Fitting an antibody Fv to a DUF5615 domain-containing protein

The site on this DUF5615 domain-containing protein, from the Bacteroidota/Chlorobiota group, posed a mixed chemical problem. An aspartate and an arginine sat side by side, demanding opposite charges from a binder, while a nearby helix offered a largely nonpolar face. All structures and binding effects described here were computed, and none was measured.

Target sequence: MKILLDENLPKKLKADFGTEHEVKTVRDMGWLGKKNGEILGLIVFNGFDYFVTIDKNLRFQQNLDRIELKIFLLLAKNNRRETLQVLVEKIKERIQEGNLQKLNEIS

Starting Fv: VH: QVQLQESGAEVMKPGASVKISCKATGYTITEGLMEWVKQRPGHGLEWIGEINVGFDYIYYNEKFKGKATFTADTSSNTAYMQLSSLTSEDSAVYYCARVKDGTTYWGQGTTLTVSS VL: DIELTQSPATLSVTPGDSVSLSCRASQSVYNLLHWYQQKSHESPRLLIKYASKLLSGIPSRFSGSGSGTDFTLSINSVETEDFGMYFCQQVLSYPFTFGGGTKLEIK

The two are predicted to dock like this:
């Protein structure tokens, strides 16, 4: 599966997904400073399956049904890797189970 | 099967208002978004706007602000579009369409005729 | 608004001919472009989403290509049920505009 991490997540979080998934960040893709509509087009063009964010103000919420992207919203007290690693394991379990909605809250 | 059943054809006088219904079966209208499209001969297809009932979100094409109003009734699984202050320019076929994962599912269209 | 220009306006062909319909956007829409068919007295039917993704149930003689500003719908060996109108739509940014259409008609 191809996973995009939002720009405010720790870079080392990529490794916590293991090797079963292709994980990129908004920074890895060179998409910093692009408008939400531009990033949405690039997400679709590059074939990402999932977007992971901690930001409750979802950048694509109005357009979710127009694309095949699913979102994982991490409900955490902070964005430290140590806090988020547990949630990444839950994401991996949810992907393997296959019972996902467009927006999936992980806590 | 997703199906959208629109209300029947309408003949209206200038200045009136009309409410077009779009009843959904095969899914719940809180799952995905509904868009509305106008088609006149010689003017092609015009996107009016969209409603996402599940996220409580509406967007109107600026051209149709003040003309079109979207509502929904989840108990009857029906979306509505009201057109106000009708003129002959509002004579058209109006479609509702569901959008889910980029796939669209269209109603059969409602013909509106506005004549004096 | 993003303007979509379809050409030609009318294309007259004999069944069995192969054709290409053009859609050009006034600015890049990446691959966020859909193709619709509309037969006389019918609703539009989605053929292709995201420039090249053929929907289930659409005959394989239909294909889409392009990205950015230039897009093509191709029909290999036109059949009699293919005559009608063809529209492109961009879904990158509001309002989600349609092209003016190409009429495919029997010669």
């Amino acid at each position: 599966m191809k996973i995009l991490l939002d720009e405010n997540l720790p870079k080392k979080l990529k490794a916590d997904f293991g090797t079963e998934h292709e994980v990129k960040t908004v920074r890895d893709m060179g998409w910093l400073g692009k408008k939400n509509g531009e990033i949405l087009g690039l997400i679709v063009f590059n074939g990402f399956d999932y977007f992971v964010t901690i930001d409750k103000n979802l950048r694509f919420q109005q357009n979710l049904d127009r694309i095949e992207l699913k979102i994982f919203l991490l409900l955490a007290k902070n964005n430290r890797r140590e806090t988020l690693q547990v949630l990444v394991e839950k994401i991996k379990e949810r992907i393997q189970e296959g019972n996902l909605q467009k927006l999936n809250e992980i806590s | 099967q997703v199906q959208l059943q629109e209300s029947g054809a309408e003949v209206m006088k200038p200045g009136a208002s009309v409410k077009i219904s779009c009843k959904a079966t095969g899914y719940t209208i809180t799952e995905g978004l509904m868009e509305w499209v106008k088609q006149r001969p010689g003017h092609g297809l015009e996107w009016i706007g969209e409603i996402n009932v599940g996220f409580d979100y509406i967007y109107y094409n600026e051209k149709f602000k003040g003309k079109a109003t979207f509502t929904a009734d989840t108990s009857s699984n029906t979306a509505y579009m009201q057109l106000s202050s009708l003129t002959s320019e509002d004579s058209a076929v109006y479609y509702c369409a569901r959008v889910k994962d980029g796939t669209t599912y269209w109603g059969q269209g409602t013909t509106l005729t506005v004549s004096s | 608004d993003i303007e979509l220009t379809q050409s030609p306006a009318t294309l007259s062909v004999t069944p069995g001919d192969s054709v290409s319909l053009s859609c050009r956007a006034s600015q890049s829409v990446y691959n966020l472009l859909h193709w619709y068919q509309q037969k006389s007295h019918e609703s539009p039917r989605l053929l292709i989403k995201y420039a090249s993704k053929l929907l289930s149930g659409i005959p394989s003689r239909f294909s889409g290509s392009g990205s950015g500003t230039d897009f093509t719908l191709s029909i290999n060996s036109v059949e009699t049920e293919d005559f009608g109108m063809y529209f492109c739509q961009q879904v990158l940014s509001y309002p989600f505009t349609f092209g003016g259409g190409t009429k495919l008609e029997i010669k």

Numbering runs sequentially along each chain, and binder residues are labelled heavy or light. In the starting model, heavy E35 and E50 formed salt bridges with target R66, while the third heavy loop held target D65. The light chain covered target G41, L42, V44 and F45, and light K49 and K53 paired with target E68. Each mutant was built on the best design so far, the baseline, and compared with it.

Heavy D101K was flagged for a predicted loss of affinity. The aspartate had made a backbone hydrogen bond with target D65, packed against target E68 and formed a salt bridge with target K102. The mutant could not be placed reliably, but a lysine facing another lysine would plausibly have turned attraction into repulsion.

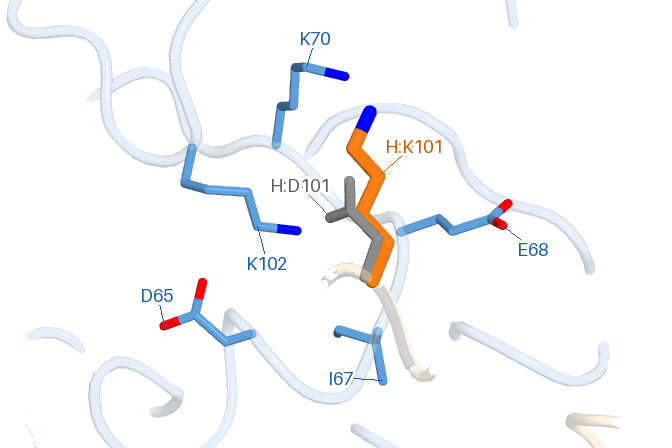
Heavy D101K, overlaid on the earlier pose near target D65, E68 and K102, with the old side chain gray, the new one orange and target residues blue. Here and below, any dashes link polar atoms that lie close in one sampled model; the description keeps to bonds found in a majority of the models.

With heavy L33R, heavy Y57F and light F96N together, the modelled interaction lost strength against the baseline. Heavy L33 had rested on target D65 and R66, heavy Y57 on target Q62, and light F96 on target R66. No dependable pose emerged, and the three effects could not be separated.

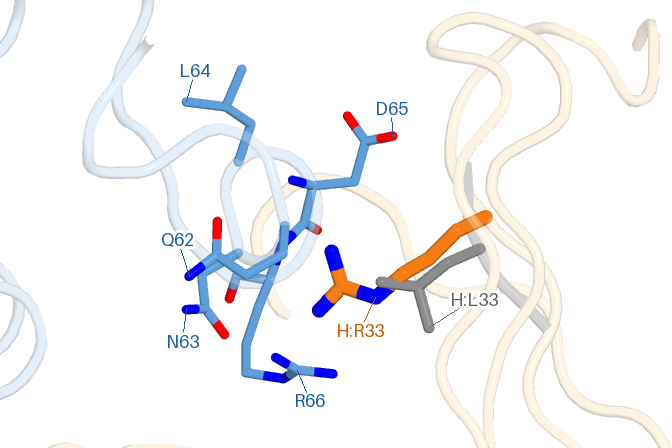
Heavy L33R beside target Q62, N63, D65 and R66.

Heavy L33R on its own also seemed unfavorable to predicted binding, and again the docking was uncertain. Arginine might have suited target D65, but it would also have brought bulk and positive charge up against target R66. I suspect the compact, neutral leucine fitted that pair more easily.

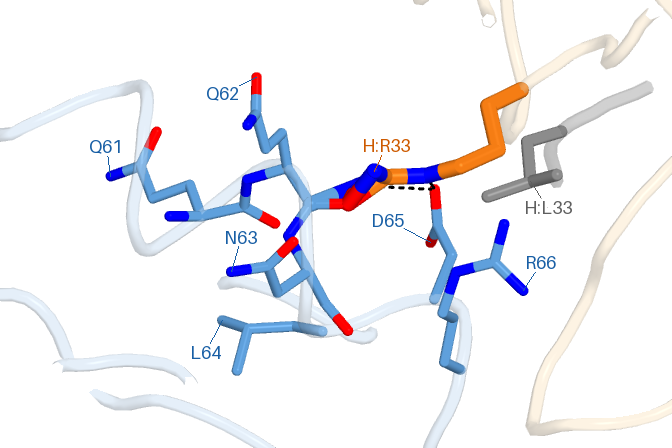
Heavy L33R alone, with target residues Q61 through R66.

Carrying heavy D101A, light Y30H and light L92I, the computed complex appeared less stable than the baseline and had no well-defined arrangement. Alanine could not pair with target K102, and histidine offered less surface than the tyrosine lying on target G41 and L42. Light L92 had only grazed the helix, though no single substitution could be blamed.

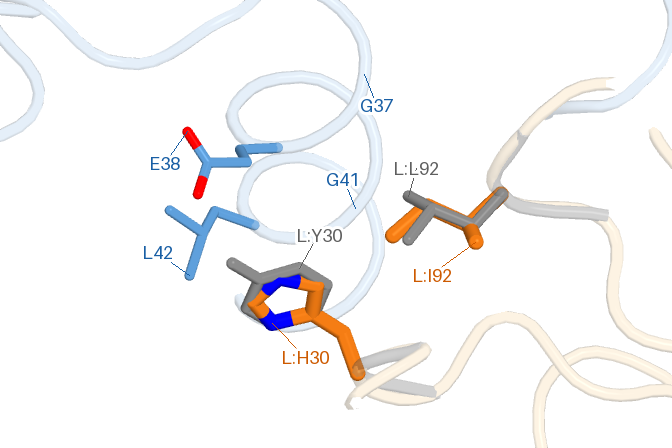
Light Y30H and L92I, superposed on the earlier pose near target G37, E38, G41 and L42.

Introducing heavy V99P gave looser predicted binding. The valine had packed against target R66, and the mutant's contacts could not be read reliably. Proline restricts the backbone, so it may have distorted the loop just ahead of the residues holding target D65.

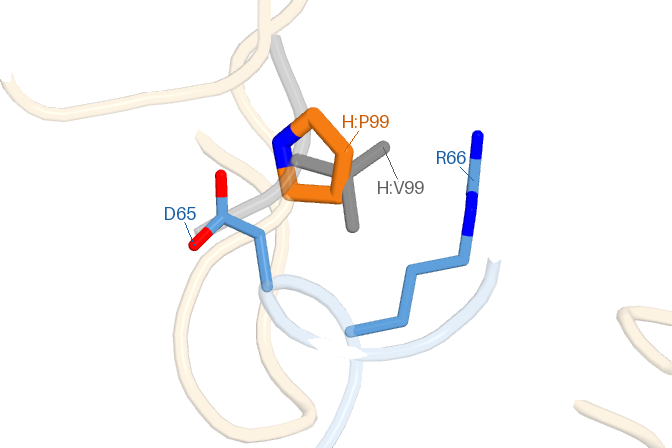
Heavy V99P next to target D65 and R66.

The combination of heavy L33Y, heavy F55Y and light L92I drew a flag for lower predicted affinity, with no trustworthy pose. A tyrosine at heavy 33 may have crowded target D65 and R66. However, the ring lying on target Q61 had also gained a hydroxyl, and the marginal light-chain leucine had changed shape, so the cause stayed open.

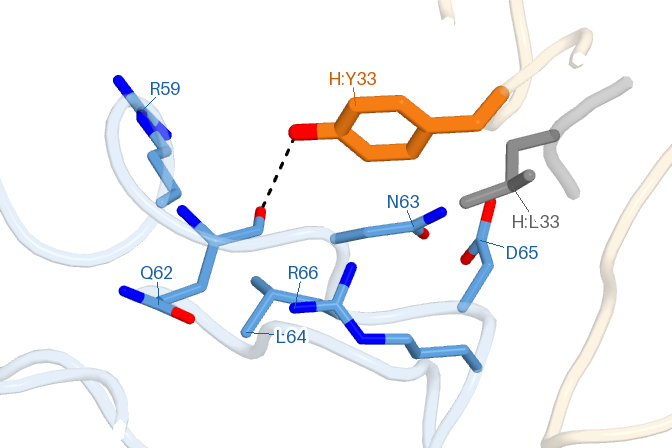
Heavy L33Y among target R59, Q62, N63, D65 and R66.

The interaction made by the heavy G102H mutant was computed to be weaker than the baseline's. The glycine had shared a main-chain hydrogen bond with target D65. Such a close approach may have left no room for a side chain, although the model was too uncertain to show this.

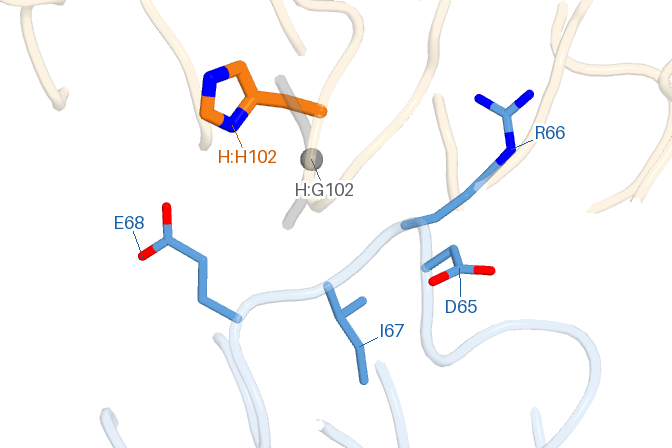
Heavy G102H alongside target D65, R66, I67 and E68.

Light Y94L seemed favorable to predicted binding, and this mutant became the baseline. The tyrosine had merely brushed target Q62 and N63, and the leucine made no persistent contact. Elsewhere, the heavy L33 backbone gained a hydrogen bond to target D65, while heavy N52 lost its own bond to that residue. Removing the ring perhaps let the interface settle differently, but the local contacts did not explain the gain.

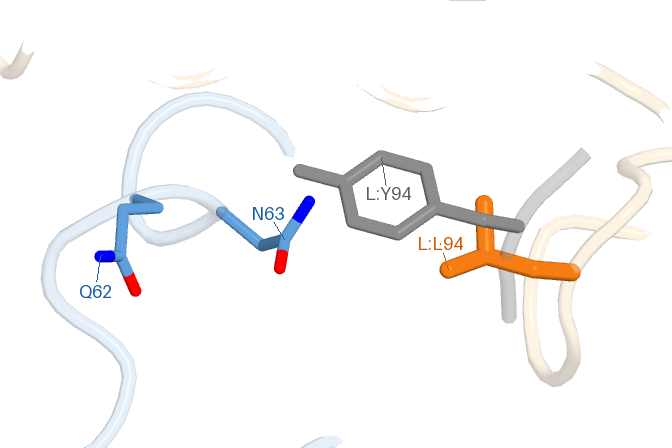
Light Y94L near target Q62 and N63.

With heavy Y57R, light N31R and light L92F, the modelled complex appeared less stable than the new baseline. Heavy R57 packed on target Q61 instead of Q62, light R31 stayed on target F45, and light F92 lay on target G37 and hydrogen bonded through its backbone to target N63. Light Y30 and L32 also reached further across the helix. Around target D65, heavy N52 regained its hydrogen bond, but the heavy L33 backbone bond and the heavy K100 salt bridge disappeared. Those losses may have outweighed the extra packing.

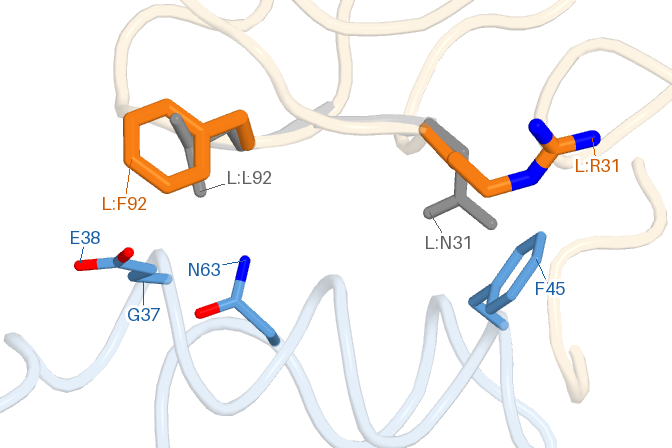
Light L92F and N31R near target G37, E38, F45 and N63, with the old binder laid onto the new pose.

When heavy G32S, heavy N52S and light N31Q were introduced, predicted binding became much looser, and no credible pose was found. Heavy G32 had sat at the fringe of target D65, heavy N52 had bonded to the backbone of target Q62, and light N31 had packed on target F45. The shorter serine at heavy 52 may have fallen short of its partner, but that was not tested alone.

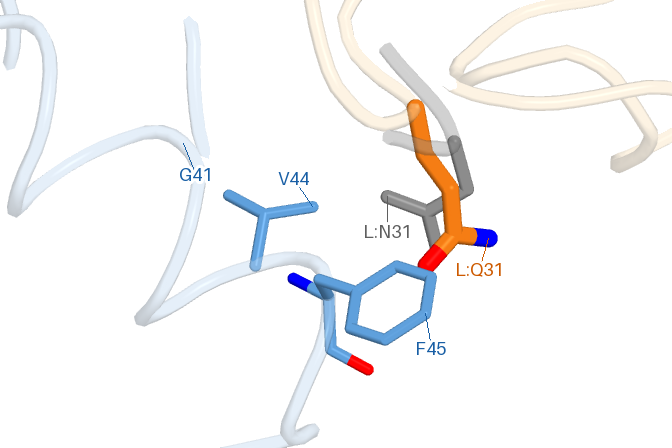
Light N31Q facing target G41, V44 and F45.

Light L32T registered as essentially neutral for predicted affinity and was not kept. Threonine still touched target G41 but lost the leucine's contact with target V44. Meanwhile light Y30 gained packing and a hydrogen bond with target E38, which may have compensated.

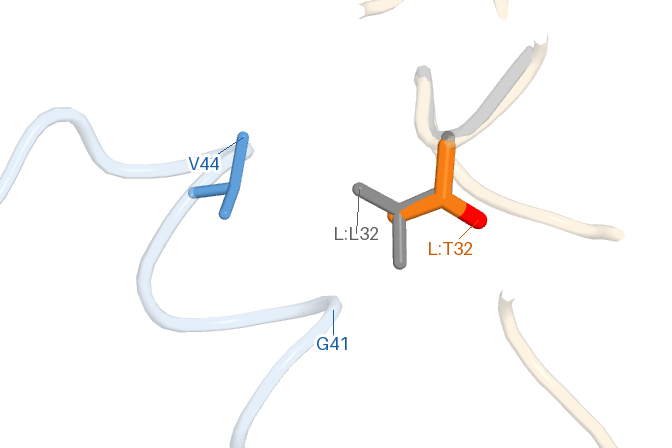
Light L32T against target G41 and V44.

With heavy L33P, heavy F55Y and light Y50G, the computed interaction lost a great deal of strength, and the pose was unresolved. Proline lacks an amide hydrogen, which could have mattered for the backbone bond to target D65. Glycine removed a tyrosine that had covered target V44 and I67 and bonded to the backbone of target R66. Either could have been costly, as could the altered ring on target Q61.

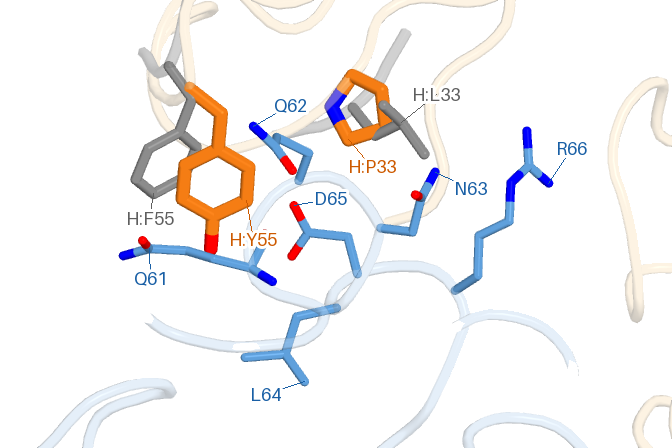
Heavy L33P and F55Y, overlaid on the earlier pose beside target Q61 through R66.

Heavy G102E seemed strongly unfavorable to predicted binding, leaving no reliable complex to inspect. As with histidine, a side chain probably interfered with the backbone pairing to target D65. Glutamate would also have brought negative charge close to target D65 and E68.

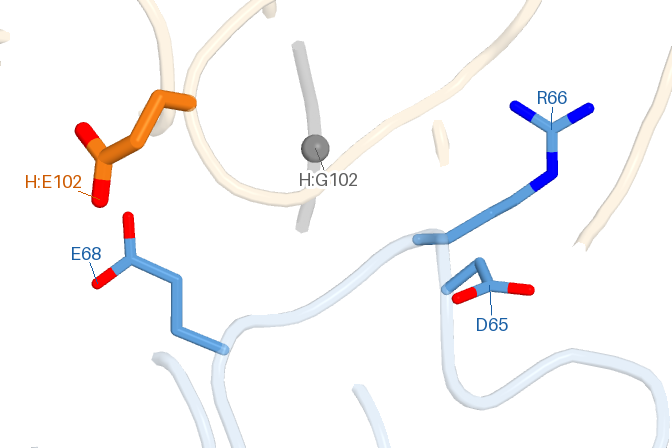
Heavy G102E, superposed on the earlier pose near target D65, R66 and E68.

Carrying heavy N52T, heavy F55L and light Y50L, the modelled complex appeared far less stable than the baseline and could not be positioned with confidence. Aromatic rings were lost from target Q61 and from target V44 and I67, and the side chains bonding to the backbones of target Q62 and R66 were replaced. Their individual costs remained unknown.

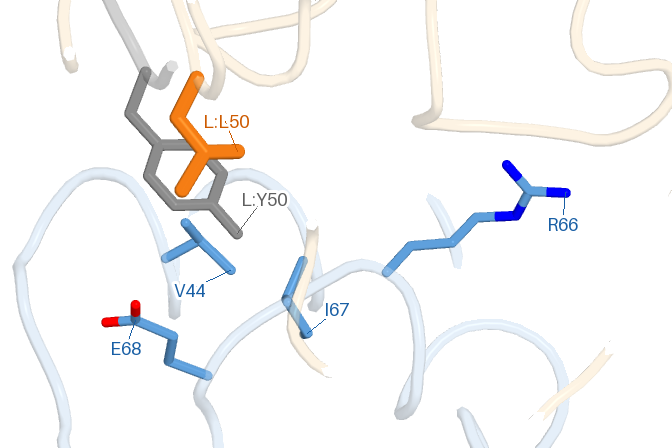
Light Y50L near target V44, R66, I67 and E68.

Introducing light N31T loosened predicted binding. Threonine packed on target F45 as asparagine had, so the local contact offered no explanation. The heavy L33 backbone bond to target D65 was lost, however, hinting at a small shift across the interface.

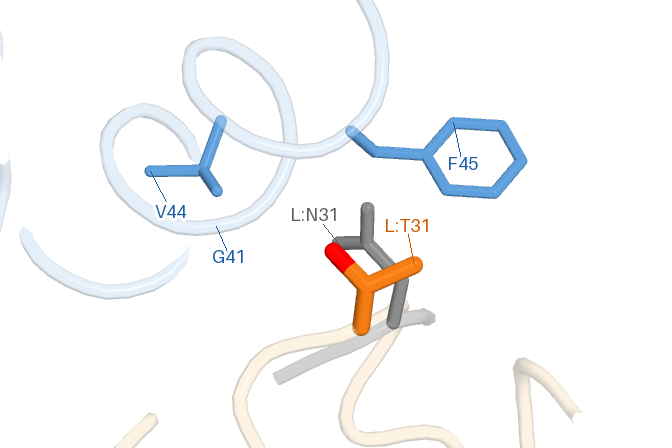
Light N31T by target G41, V44 and F45.

Heavy G32N was flagged for a predicted gain in affinity and was carried into the baseline. Where glycine had hardly reached target D65, asparagine packed against it and made a hydrogen bond, as a neutral amide readily does with a carboxylate. Heavy V99 gained packing on target D65, and light Y50 on target E68. The heavy K100 salt bridge to target D65 was lost, so that pairing was apparently dispensable here.

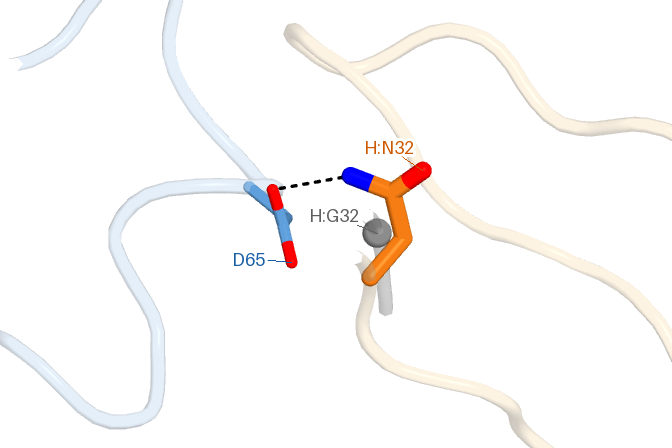
Heavy G32N next to target D65.

With heavy E50V, heavy V99H and light N31V, the predicted interaction was far weaker than the baseline's, and no convincing pose remained. Valine at heavy 50 could supply neither the salt bridge to target R66 nor the hydrogen bond to target N63. That seemed a likely cost, although histidine may also have crowded target D65 and R66, and the contact with target F45 had been altered too.

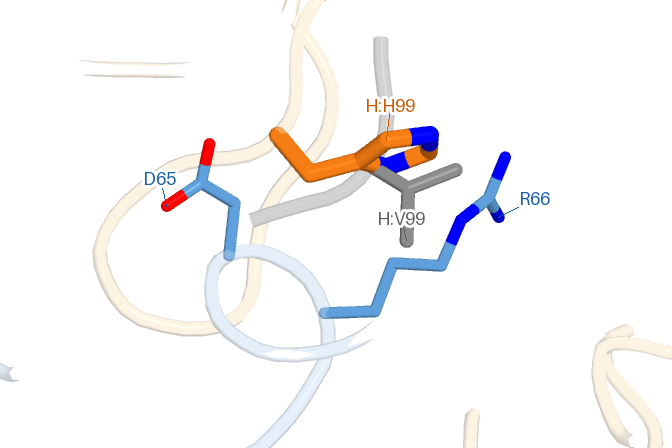
Heavy V99H beside target D65 and R66.

Light N31T, L32M and F96V together seemed favorable to predicted binding, and all three were kept. Light T31 stayed on target F45, while the longer, flexible light M32 retained target G41 and V44 and reached target I67. Light V96 only skimmed target R66, where phenylalanine had packed. The methionine's reach was an attractive explanation, but it was never isolated. Light N31T had been unfavorable alone on an earlier baseline, so either its effect depended on context or its partners outweighed it.

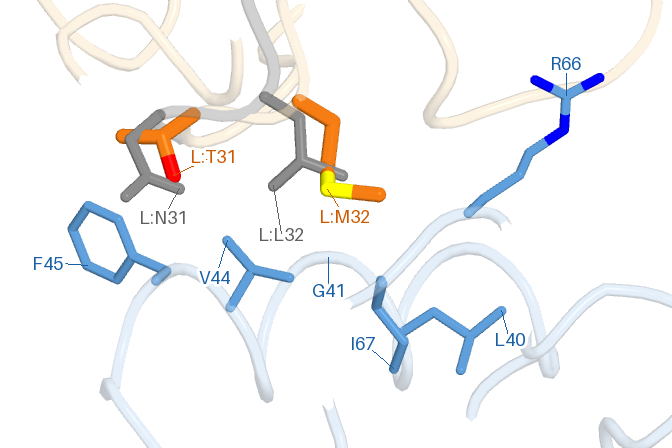
Light L32M and N31T with target L40, G41, V44, F45, R66 and I67.

That mutant was the best design overall, combining heavy G32N with light N31T, L32M, Y94L and F96V. Its interface was modelled confidently, and its predicted binding was far better than the starting Fv's.

Final Fv: VH: QVQLQESGAEVMKPGASVKISCKATGYTITENLMEWVKQRPGHGLEWIGEINVGFDYIYYNEKFKGKATFTADTSSNTAYMQLSSLTSEDSAVYYCARVKDGTTYWGQGTTLTVSS VL: DIELTQSPATLSVTPGDSVSLSCRASQSVYTMLHWYQQKSHESPRLLIKYASKLLSGIPSRFSGSGSGTDFTLSINSVETEDFGMYFCQQVLSLPVTFGGGTKLEIK

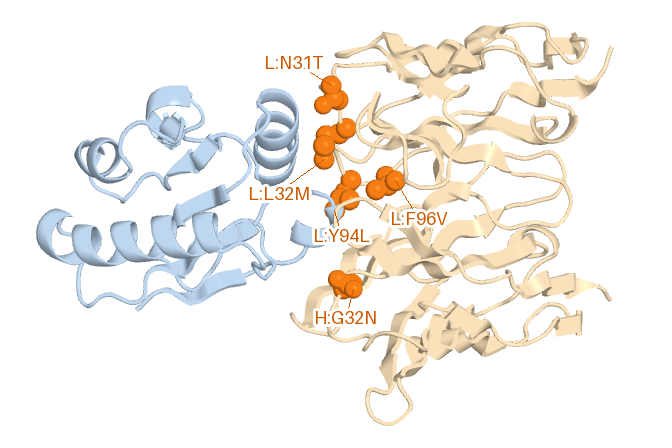
The whole final complex, with the target pale blue, the binder pale orange and side chains that differ from the start as orange spheres.

The predictions favored a close polar grip on target D65 and R66. For D65, that meant an amide side chain at heavy 32 and backbone hydrogen bonds from heavy L33, D101 and G102. For R66, it meant carboxylates at heavy 35 and 50, with compact nonpolar side chains at heavy 33 and 99. Around this center, the best model paired heavy D101 with target K102 and light K49 and K53 with target E68, and laid heavy F55 and Y57 on target Q61 and Q62. The nonpolar face was covered by tyrosines at light 30 and 50, threonine at light 31 and methionine at light 32, while leucine was preferred to tyrosine at light 94.

Single substitutions argued against a side chain at heavy 102, lysine at heavy 101, arginine at heavy 33 and proline at heavy 99. Replacing heavy E50, heavy N52 or light Y50 also looked risky, though only in combinations. Added packing at the edges was not predicted to pay when the hold on target D65 was disturbed.